# An antibody Fv against cytochrome c oxidase subunit 6

An exposed phenylalanine is the landmark of this mostly helical site on mitochondrial cytochrome c oxidase subunit 6 from Dikarya. In the starting Fv, aromatic side chains from both the heavy chain (HC) and light chain (LC) surrounded it. All structures and effects described here are computed predictions, untested at the bench.

Target: MGGRYEKEFEAVQDVFELQRNLNNAFAYDLVPSPSVIVAALKAARRVNDYPTAVRIFEGIKAKVENKGQYDEYLKELEPLREELGINLKESMYPDPTR

Starting Fv: VH: QVQLVQSGAEVKKPGASVKVSCKGSGYTFTSDIIHWVRQAPGQRLEWIGEILVRVEGTKYNQKFKGRVTLTVDISASTAYMELSSLRSEDTAVYYCARTFFLSGELIVIWGQGTLVTVSS VL: DVVMTQSPLSLPVTPGEPASISCRSSQSLVNFLGFTFLNWYLQKPGQSPQLLIYGVSRRASGVPDRFSGSGSGTDFTLKISRVEAEDVGVYYCMQENLKSGTFGQGTKVEIK

The predicted pose of the binder on its target:
Amino acid sequence: MGGRYEKEFEAVQDVFELQRNLNNAFAYDLVPSPSVIVAALKAARRVNDYPTAVRIFEGIKAKVENKGQYDEYLKELEPLREELGINLKESMYPDPTR
Amino acid sequence: QVQLVQSGAEVKKPGASVKVSCKGSGYTFTSDIIHWVRQAPGQRLEWIGEILVRVEGTKYNQKFKGRVTLTVDISASTAYMELSSLRSEDTAVYYCARTFFLSGELIVIWGQGTLVTVSS
Amino acid sequence: DVVMTQSPLSLPVTPGEPASISCRSSQSLVNFLGFTFLNWYLQKPGQSPQLLIYGVSRRASGVPDRFSGSGSGTDFTLKISRVEAEDVGVYYCMQENLKSGTFGQGTKVEIK
Repeated sequence: MGGRYEKEFEAVQDVFELQRNLNNAFAYDLVPSPSVIVAALKAARRVNDYPTAVRIFEGIKAKVENKGQYDEYLKELEPLREELGINLKESMYPDPTR
Repeated sequence: QVQLVQSGAEVKKPGASVKVSCKGSGYTFTSDIIHWVRQAPGQRLEWIGEILVRVEGTKYNQKFKGRVTLTVDISASTAYMELSSLRSEDTAVYYCARTFFLSGELIVIWGQGTLVTVSS
Repeated sequence: DVVMTQSPLSLPVTPGEPASISCRSSQSLVNFLGFTFLNWYLQKPGQSPQLLIYGVSRRASGVPDRFSGSGSGTDFTLKISRVEAEDVGVYYCMQENLKSGTFGQGTKVEIK
């Protein structure tokens, strides 16, 4: 899934195309690999779709089995998230029990 | 010139299986999604499922789960739909439809349809 | 599963007049990304279906601008500003949720 799907996002020039590709990437009951997510976030920047970029992280959070897996994604994606200026929902509304 | 050519009409008995092919010409399958849709006589279009060619990932309409299998042969640019345990209610025209993006636009190309008749 | 309901099911029209087709879903079609995958297809007599509108309101390549789509949530509309003789056929709305697709019943448009 990784390398093949990365190319789908590299070609994205439109918001609808981005969202359709994301819908497909998440549709198979697996969390896309970090490399696929990186390609998707870069596509979101390219098409100026900040709301979708934020929602990608919510999609990962909903699909992983536990918080540890989500934290591993966050760690790998942190440099790009910071570069793109993406604020996570949980950072804006912290939950102290997490 | 991009085309999808489906296999010819089939007549089957109840309980049999059918395998419909959908061959692309003038184009190689790489990033396509192939949908399968059927239409019984006088009825609405009905979505059967789809296959994401690059990863061979499938989604099925729950109505057909357990009876339908979607596959693809990338080197032959051909998609297949196999429907098992046929019933008279499965009599329909079966279509494949190829969807892909070109220059930020969604393109959908349909095959010509394959009539499958299930009768005793 | 999502049920799609079209109205009317039969729509006799006079060329040059506007036409409107309603499509309603049994649940919201807004996915977790905030996007709606609602398409319109036309099946002309004796032909395979063809895409008219995707993503609620985006016209497919080559589709005349007399066709327009609108709506949100559960309520969607296809409009033809001035019907032409070549517009006859059966119009279908279709949703593409993450897990499945569903067509409406179809609306048969004919010249009266």

Numbering is sequential along each chain, and residues without an HC or LC label belong to the target. Each step edited the best design so far, the incumbent, and was compared with it.

## The HC loops and the surroundings of Phe16

Step 1 put aspartate in place of HC Leu52, and predicted binding was essentially unchanged. This CDR-H2 leucine had rested against Tyr5 and Tyr28, whereas aspartate hydrogen-bonded to Tyr5. Trading hydrophobic contact for a polar bond apparently came out even, and the incumbent stayed.

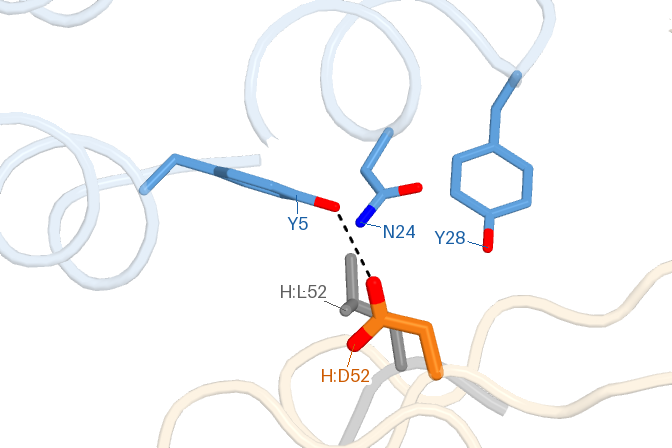
Aspartate (orange) in place of HC Leu52 (gray), with target Tyr5, Asn24 and Tyr28 in blue. Here and below, any dashes link polar atoms that lie close in one sampled model; only those that persist from model to model count as bonds in the text.

With tryptophan in place of HC Leu106 and asparagine in place of LC Arg58 in step 2, predicted affinity decreased. The CDR-H3 leucine had only grazed Phe16, the landmark ring, while the CDR-L2 arginine had lain against it and formed a salt bridge with Asp14. Losing that charge pair is a plausible cause, but the variant could not be placed reliably, and the bulky tryptophan may have contributed.

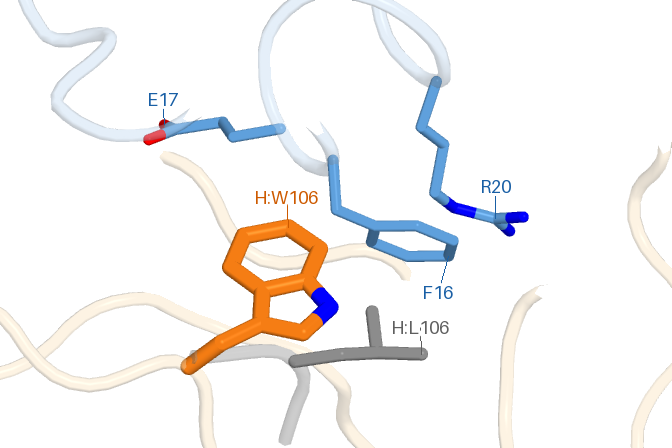
Tryptophan in place of HC Leu106, near Phe16, Glu17 and Arg20.

Step 3, serine in place of HC Thr58 and tyrosine in place of LC Arg58, was predicted to be severely damaging. The threonine had merely brushed Tyr28. No dependable structure emerged, but both pairs that removed the arginine fared poorly, suggesting that its positive charge beside Asp14 mattered.

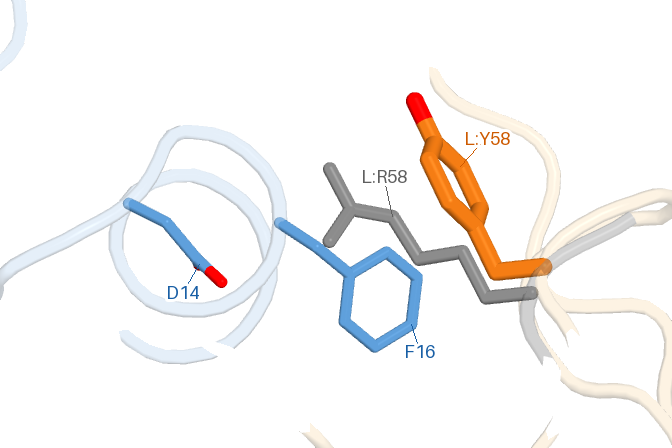
Tyrosine in place of LC Arg58, beside Asp14 and Phe16.

Step 4 combined proline in place of HC Gly57 with methionine in place of LC Phe35, and was expected to hurt. The glycine had sat at the fringe of Tyr28, and the phenylalanine against Phe16 and Gln19. Proline restricts the backbone and methionine lacks a flat ring, but the new arrangement was too uncertain to implicate either.

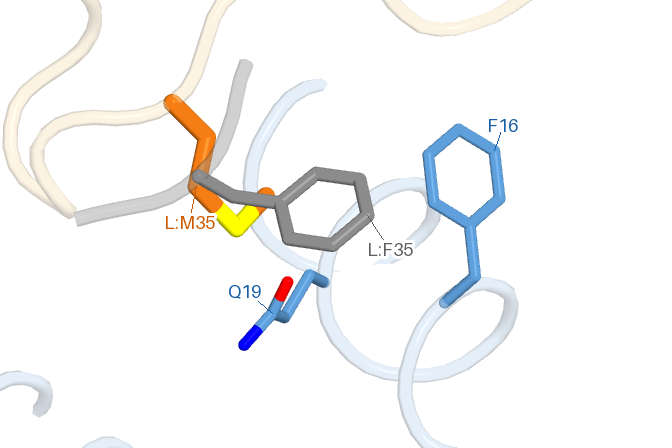
Methionine in place of LC Phe35, with Phe16 and Gln19.

Isoleucine in place of HC Phe101, step 5, was predicted to be tolerated. It kept this CDR-H3 position's contacts with Phe16, Glu17 and Arg20. Elsewhere, HC Gly57 gained a backbone hydrogen bond to Tyr28, and HC Leu106 settled against Arg20. An aliphatic side chain seemed sufficient here, but offered no advantage and was not kept.

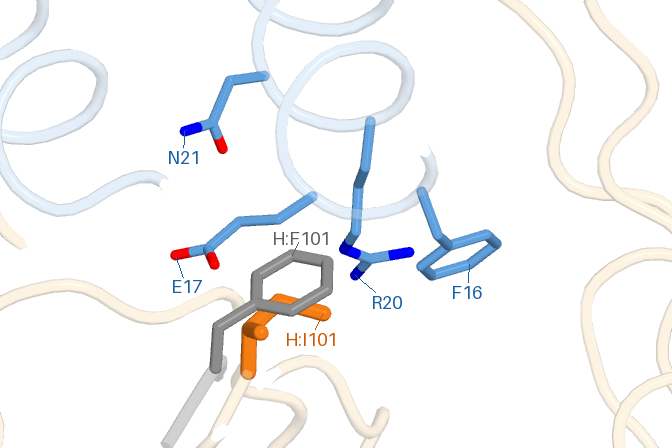
Isoleucine in place of HC Phe101, among Phe16, Glu17, Arg20 and Asn21.

In step 6, valine in place of HC Ile33 left predicted binding about the same. Both side chains only skimmed Arg20 and Asn24 from CDR-H1, so trimming one carbon probably had little to disturb. The starting design remained the incumbent.

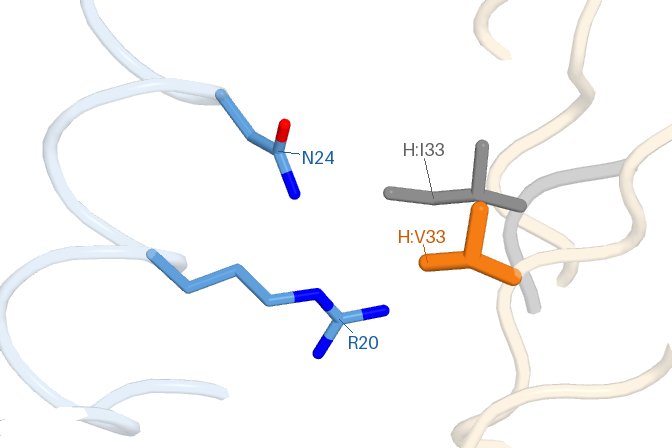
Valine in place of HC Ile33, near Arg20 and Asn24.

## CDR-L1 and the edges of the site

Step 7 introduced arginine in place of LC Phe35 and valine in place of LC Tyr54, and predicted binding was reduced. Both rings had touched Phe16, the tyrosine from the framework, and the phenylalanine had also met Gln19. Thinning this aromatic enclosure could explain the loss, though the model gave no trustworthy view of the replacements.

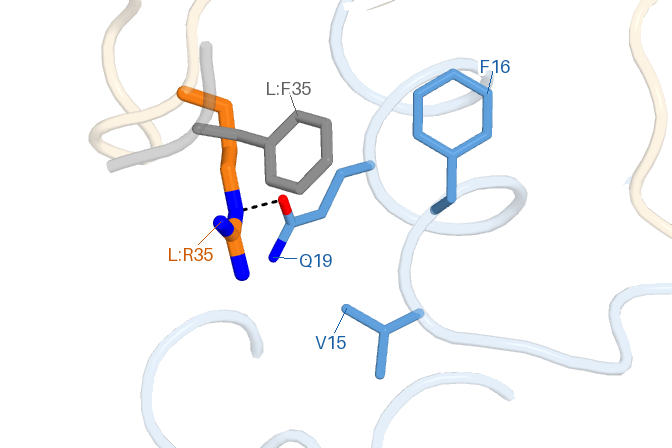
Arginine in place of LC Phe35, with Val15, Phe16 and Gln19.

Aspartate in place of LC Gly34 lowered predicted affinity in step 8. The glycine had lain just within reach of Arg55, so an acid might have looked attractive, yet no convincing complex resulted. Perhaps this part of CDR-L1 needed glycine's small size or backbone freedom.

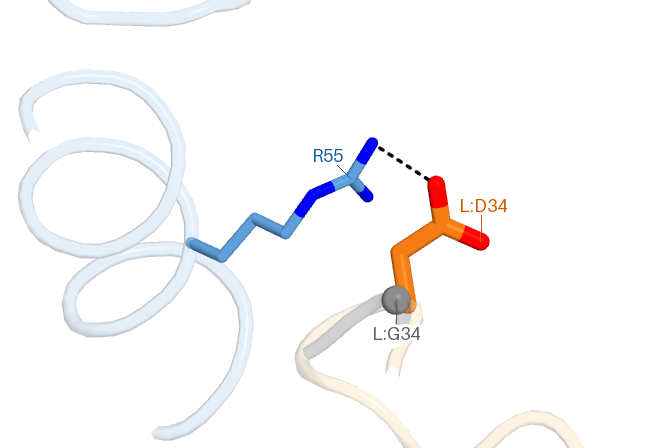
Aspartate in place of LC Gly34, next to Arg55.

For step 9, serine in place of HC Arg54 came with valine in place of LC Leu33, and predicted affinity fell sharply. The arginine had lain along Arg4 and Glu8, with backbone-mediated hydrogen bonding to the former and a salt bridge to the latter. The leucine had contacted Leu22 and Arg55. The variant's placement was unresolved, but shortening both side chains may have loosened separate edges of the interface at once.

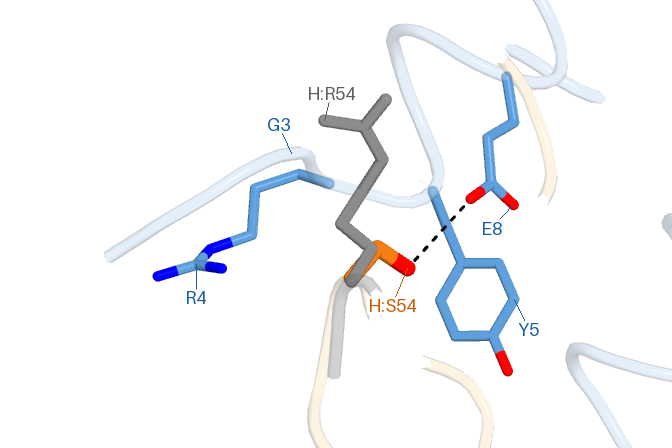
Serine in place of HC Arg54, with Gly3, Arg4, Tyr5 and Glu8.

## The CDR3 loops and the helix carrying Arg20

Step 10 placed lysine in place of HC Ile107, and predicted binding improved. Neither residue made a lasting contact with the target, although LC Phe32 gained one with Lys63. The effect may have been indirect, and the contacts do not explain how it arose. This variant became the incumbent.

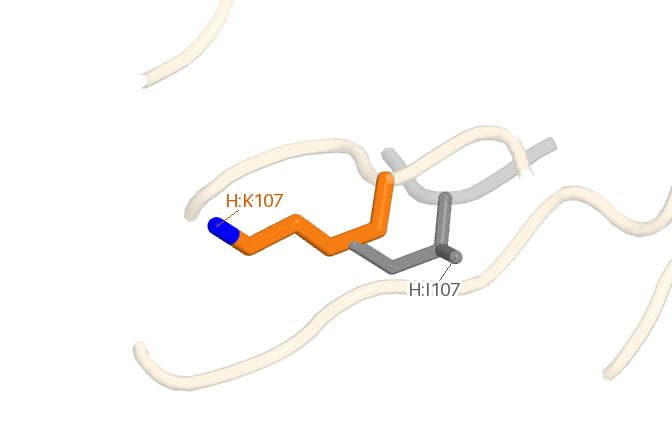
Lysine in place of HC Ile107, with no target residue close enough to show.

Histidine in place of LC Phe37 and lysine in place of LC Gly55, step 11, were expected to hurt badly. The phenylalanine had spanned Phe16, Gln19, Arg20 and Asn23, while the glycine had made marginal contact with Phe16. A smaller, more polar ring could weaken that central packing, and lysine could crowd it. Without a reliable complex, both remain inferences.

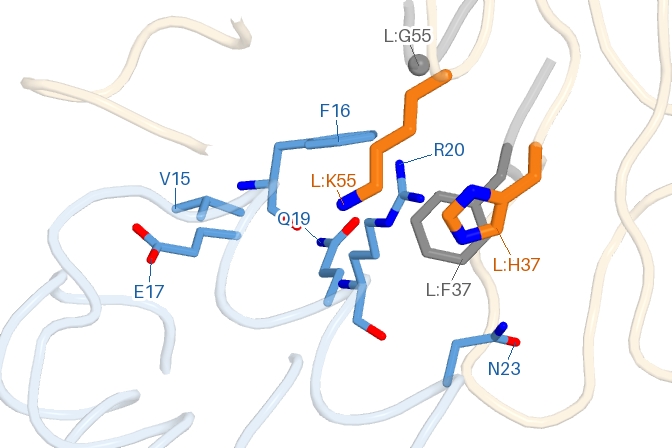
Histidine in place of LC Phe37 and lysine in place of LC Gly55, overlaid on the earlier design's pose near Phe16, Gln19, Arg20 and Asn23.

In step 12, tyrosine in place of LC Asn97 greatly reduced predicted binding. This CDR-L3 asparagine had lightly touched Asn23. Tyrosine found no stable partner on the target, and HC Arg54 lost contact with Lys7. Such modest changes do not account for so large a drop, though the ring may have disturbed its loop.

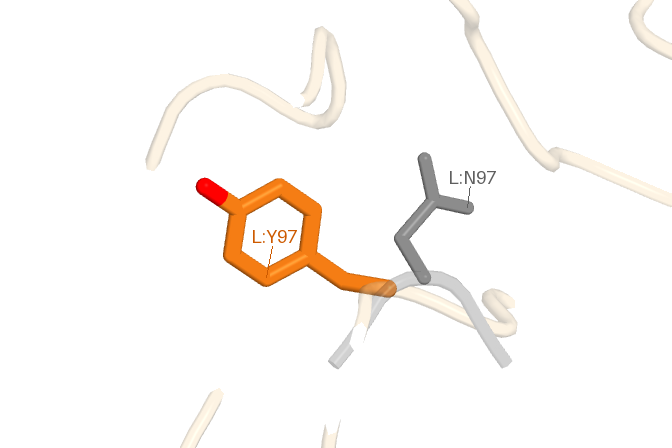
Tyrosine in place of LC Asn97, with no target residue near enough to draw.

Step 13 paired isoleucine in place of HC Val55 with aspartate in place of HC Thr99, and predicted affinity increased. Isoleucine kept the valine's contacts with Met1 and Tyr5, while aspartate turned a hydrogen bond to Arg20 into a salt bridge. Charge pairing is an appealing explanation, but neither edit was tried alone. Both were carried forward.

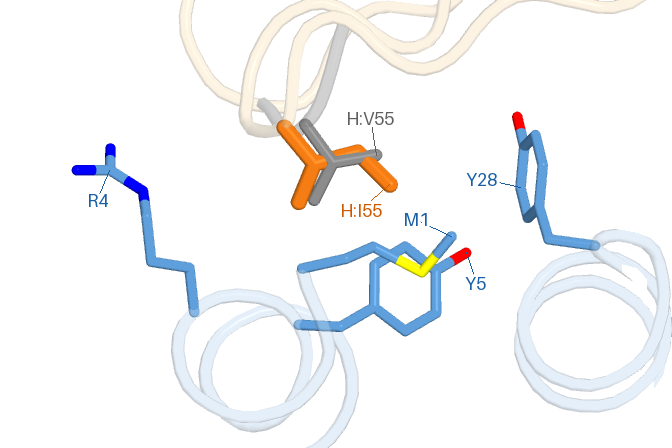
Isoleucine in place of HC Val55, among Met1, Arg4, Tyr5 and Tyr28.

## The LC loops along Gln19, Asn23 and Phe26

Step 14, tryptophan in place of HC Leu106 and threonine in place of LC Phe35, was predicted to be damaging. Tryptophan pressed against Phe16 and Arg20, which leucine had hardly reached. The phenylalanine, however, had by now covered Gln19, Leu22 and Thr52, and threonine retained only Gln19. LC Leu33 exchanged Phe26 for Gln19, and LC Phe32 lost Lys63. The CDR-L1 losses seemingly outweighed the gains, which included a salt bridge from LC Glu96 to Arg20.

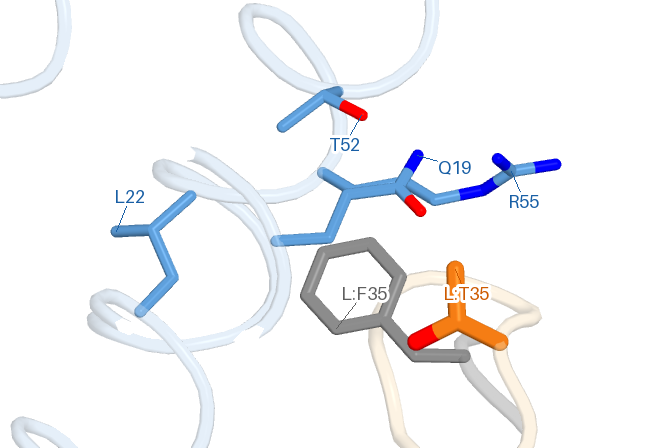
Threonine in place of LC Phe35, with Gln19, Leu22, Thr52 and Arg55.

With threonine in place of HC Ser31 and glutamate in place of LC Phe35, step 15 decreased predicted affinity steeply. The HC position stayed at the margin of Glu8. Glutamate touched and hydrogen-bonded to Gln19 but gave up Leu22 and Thr52, while LC Leu33 and LC Phe32 changed contacts as in step 14. A charged group probably suited this partly hydrophobic patch poorly, despite its hydrogen bond.

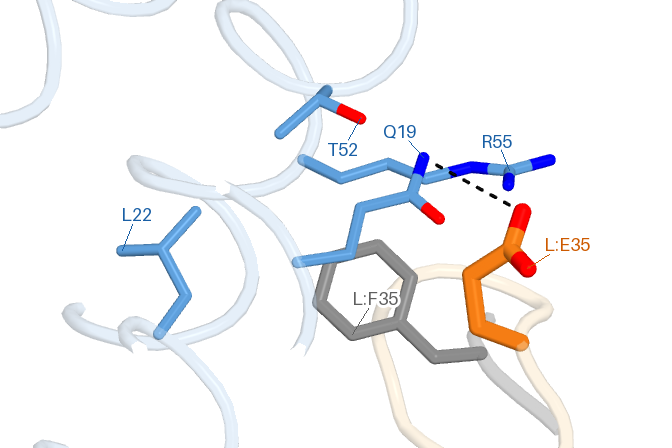
Glutamate in place of LC Phe35, with Gln19, Leu22, Thr52 and Arg55.

Step 16 put threonine in place of both LC Phe32 and LC Phe37, and predicted binding was much reduced. The first ring had reached Phe26, Gly59, Ala62 and Lys63, and the second Phe16, Gln19, Arg20 and Asn23. The model found no clear binding arrangement, and threonine was probably too small to cover such broad surfaces.

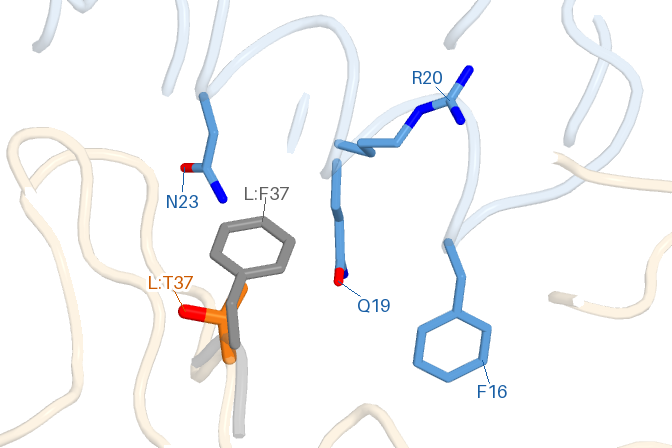
Threonine in place of LC Phe37, facing Phe16, Gln19, Arg20 and Asn23.

Aspartate in place of LC Asn31, step 17, was expected to make little difference. The similarly shaped side chain preserved the hydrogen bond to Asn23, though LC Phe35 slipped off Thr52. The incumbent was retained.

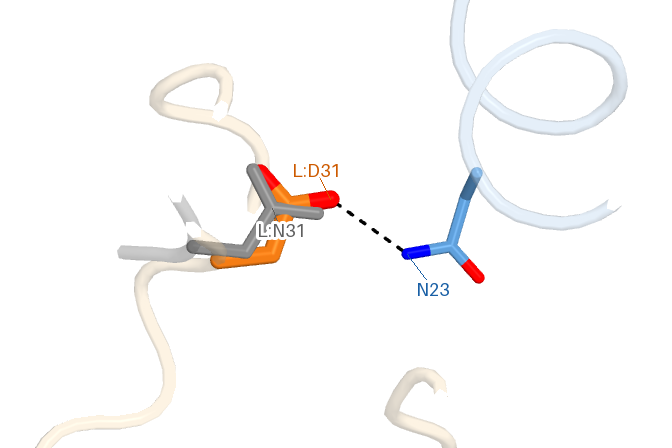
Aspartate in place of LC Asn31, beside Asn23.

Step 18 combined aspartate in place of LC Asn31 with methionine in place of LC Leu98, and was predicted to be advantageous. The hydrogen bond to Asn23 persisted. Where leucine had contacted only Ala27, the longer, flexible methionine lay across Asn23, Phe26 and Ala27. Since aspartate alone had been neutral on the same incumbent, methionine probably supplied the gain, possibly in cooperation with it. Both edits were kept.

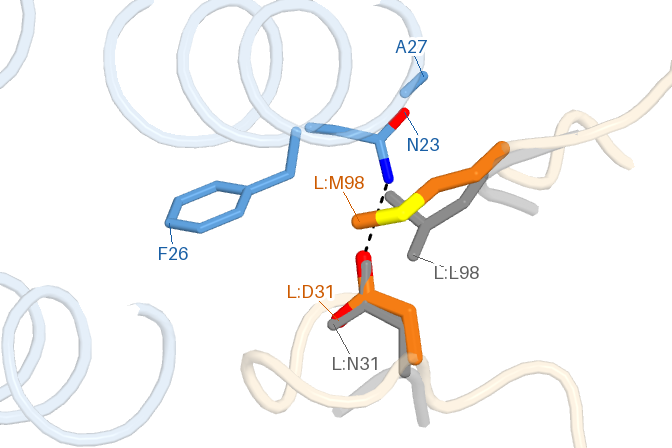
Methionine in place of LC Leu98 and aspartate in place of LC Asn31, with Asn23, Phe26 and Ala27.

## The whole interface

The best design came from step 18 and carried HC Ile55, HC Asp99, HC Lys107, LC Asp31 and LC Met98. Its predicted binding was far better than that of the starting Fv, with moderate confidence in the modelled interface.

Final Fv: VH: QVQLVQSGAEVKKPGASVKVSCKGSGYTFTSDIIHWVRQAPGQRLEWIGEILVRIEGTKYNQKFKGRVTLTVDISASTAYMELSSLRSEDTAVYYCARDFFLSGELKVIWGQGTLVTVSS VL: DVVMTQSPLSLPVTPGEPASISCRSSQSLVDFLGFTFLNWYLQKPGQSPQLLIYGVSRRASGVPDRFSGSGSGTDFTLKISRVEAEDVGVYYCMQENMKSGTFGQGTKVEIK

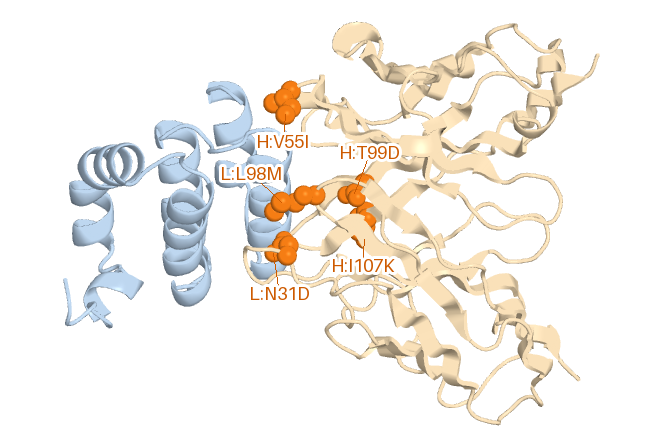
The final complex, with the target pale blue, the Fv pale orange and side chains that differ from the start as orange spheres.

The predictions favor broad hydrophobic coverage of this target. That means rings at LC positions 37 and 54 around Phe16, at LC 35 over Gln19 and Leu22, and at LC 32 against Phe26, though this evidence came from paired edits. HC 101 accepted phenylalanine or isoleucine, methionine suited LC 98, and isoleucine fitted at HC 55.

Among polar residues, the predictions favor complementary charges: LC Arg58 against Asp14, HC Arg54 against Glu8 and HC Asp99 against Arg20. Either asparagine or aspartate at LC 31 could hydrogen-bond to Asn23, and lysine was preferred at HC 107 without a steady target contact. They argue against removing those arginines, replacing the LC rings with small or charged residues, adding side chains at the glycines in LC 34 and possibly LC 55, or putting a bulky ring at LC 97.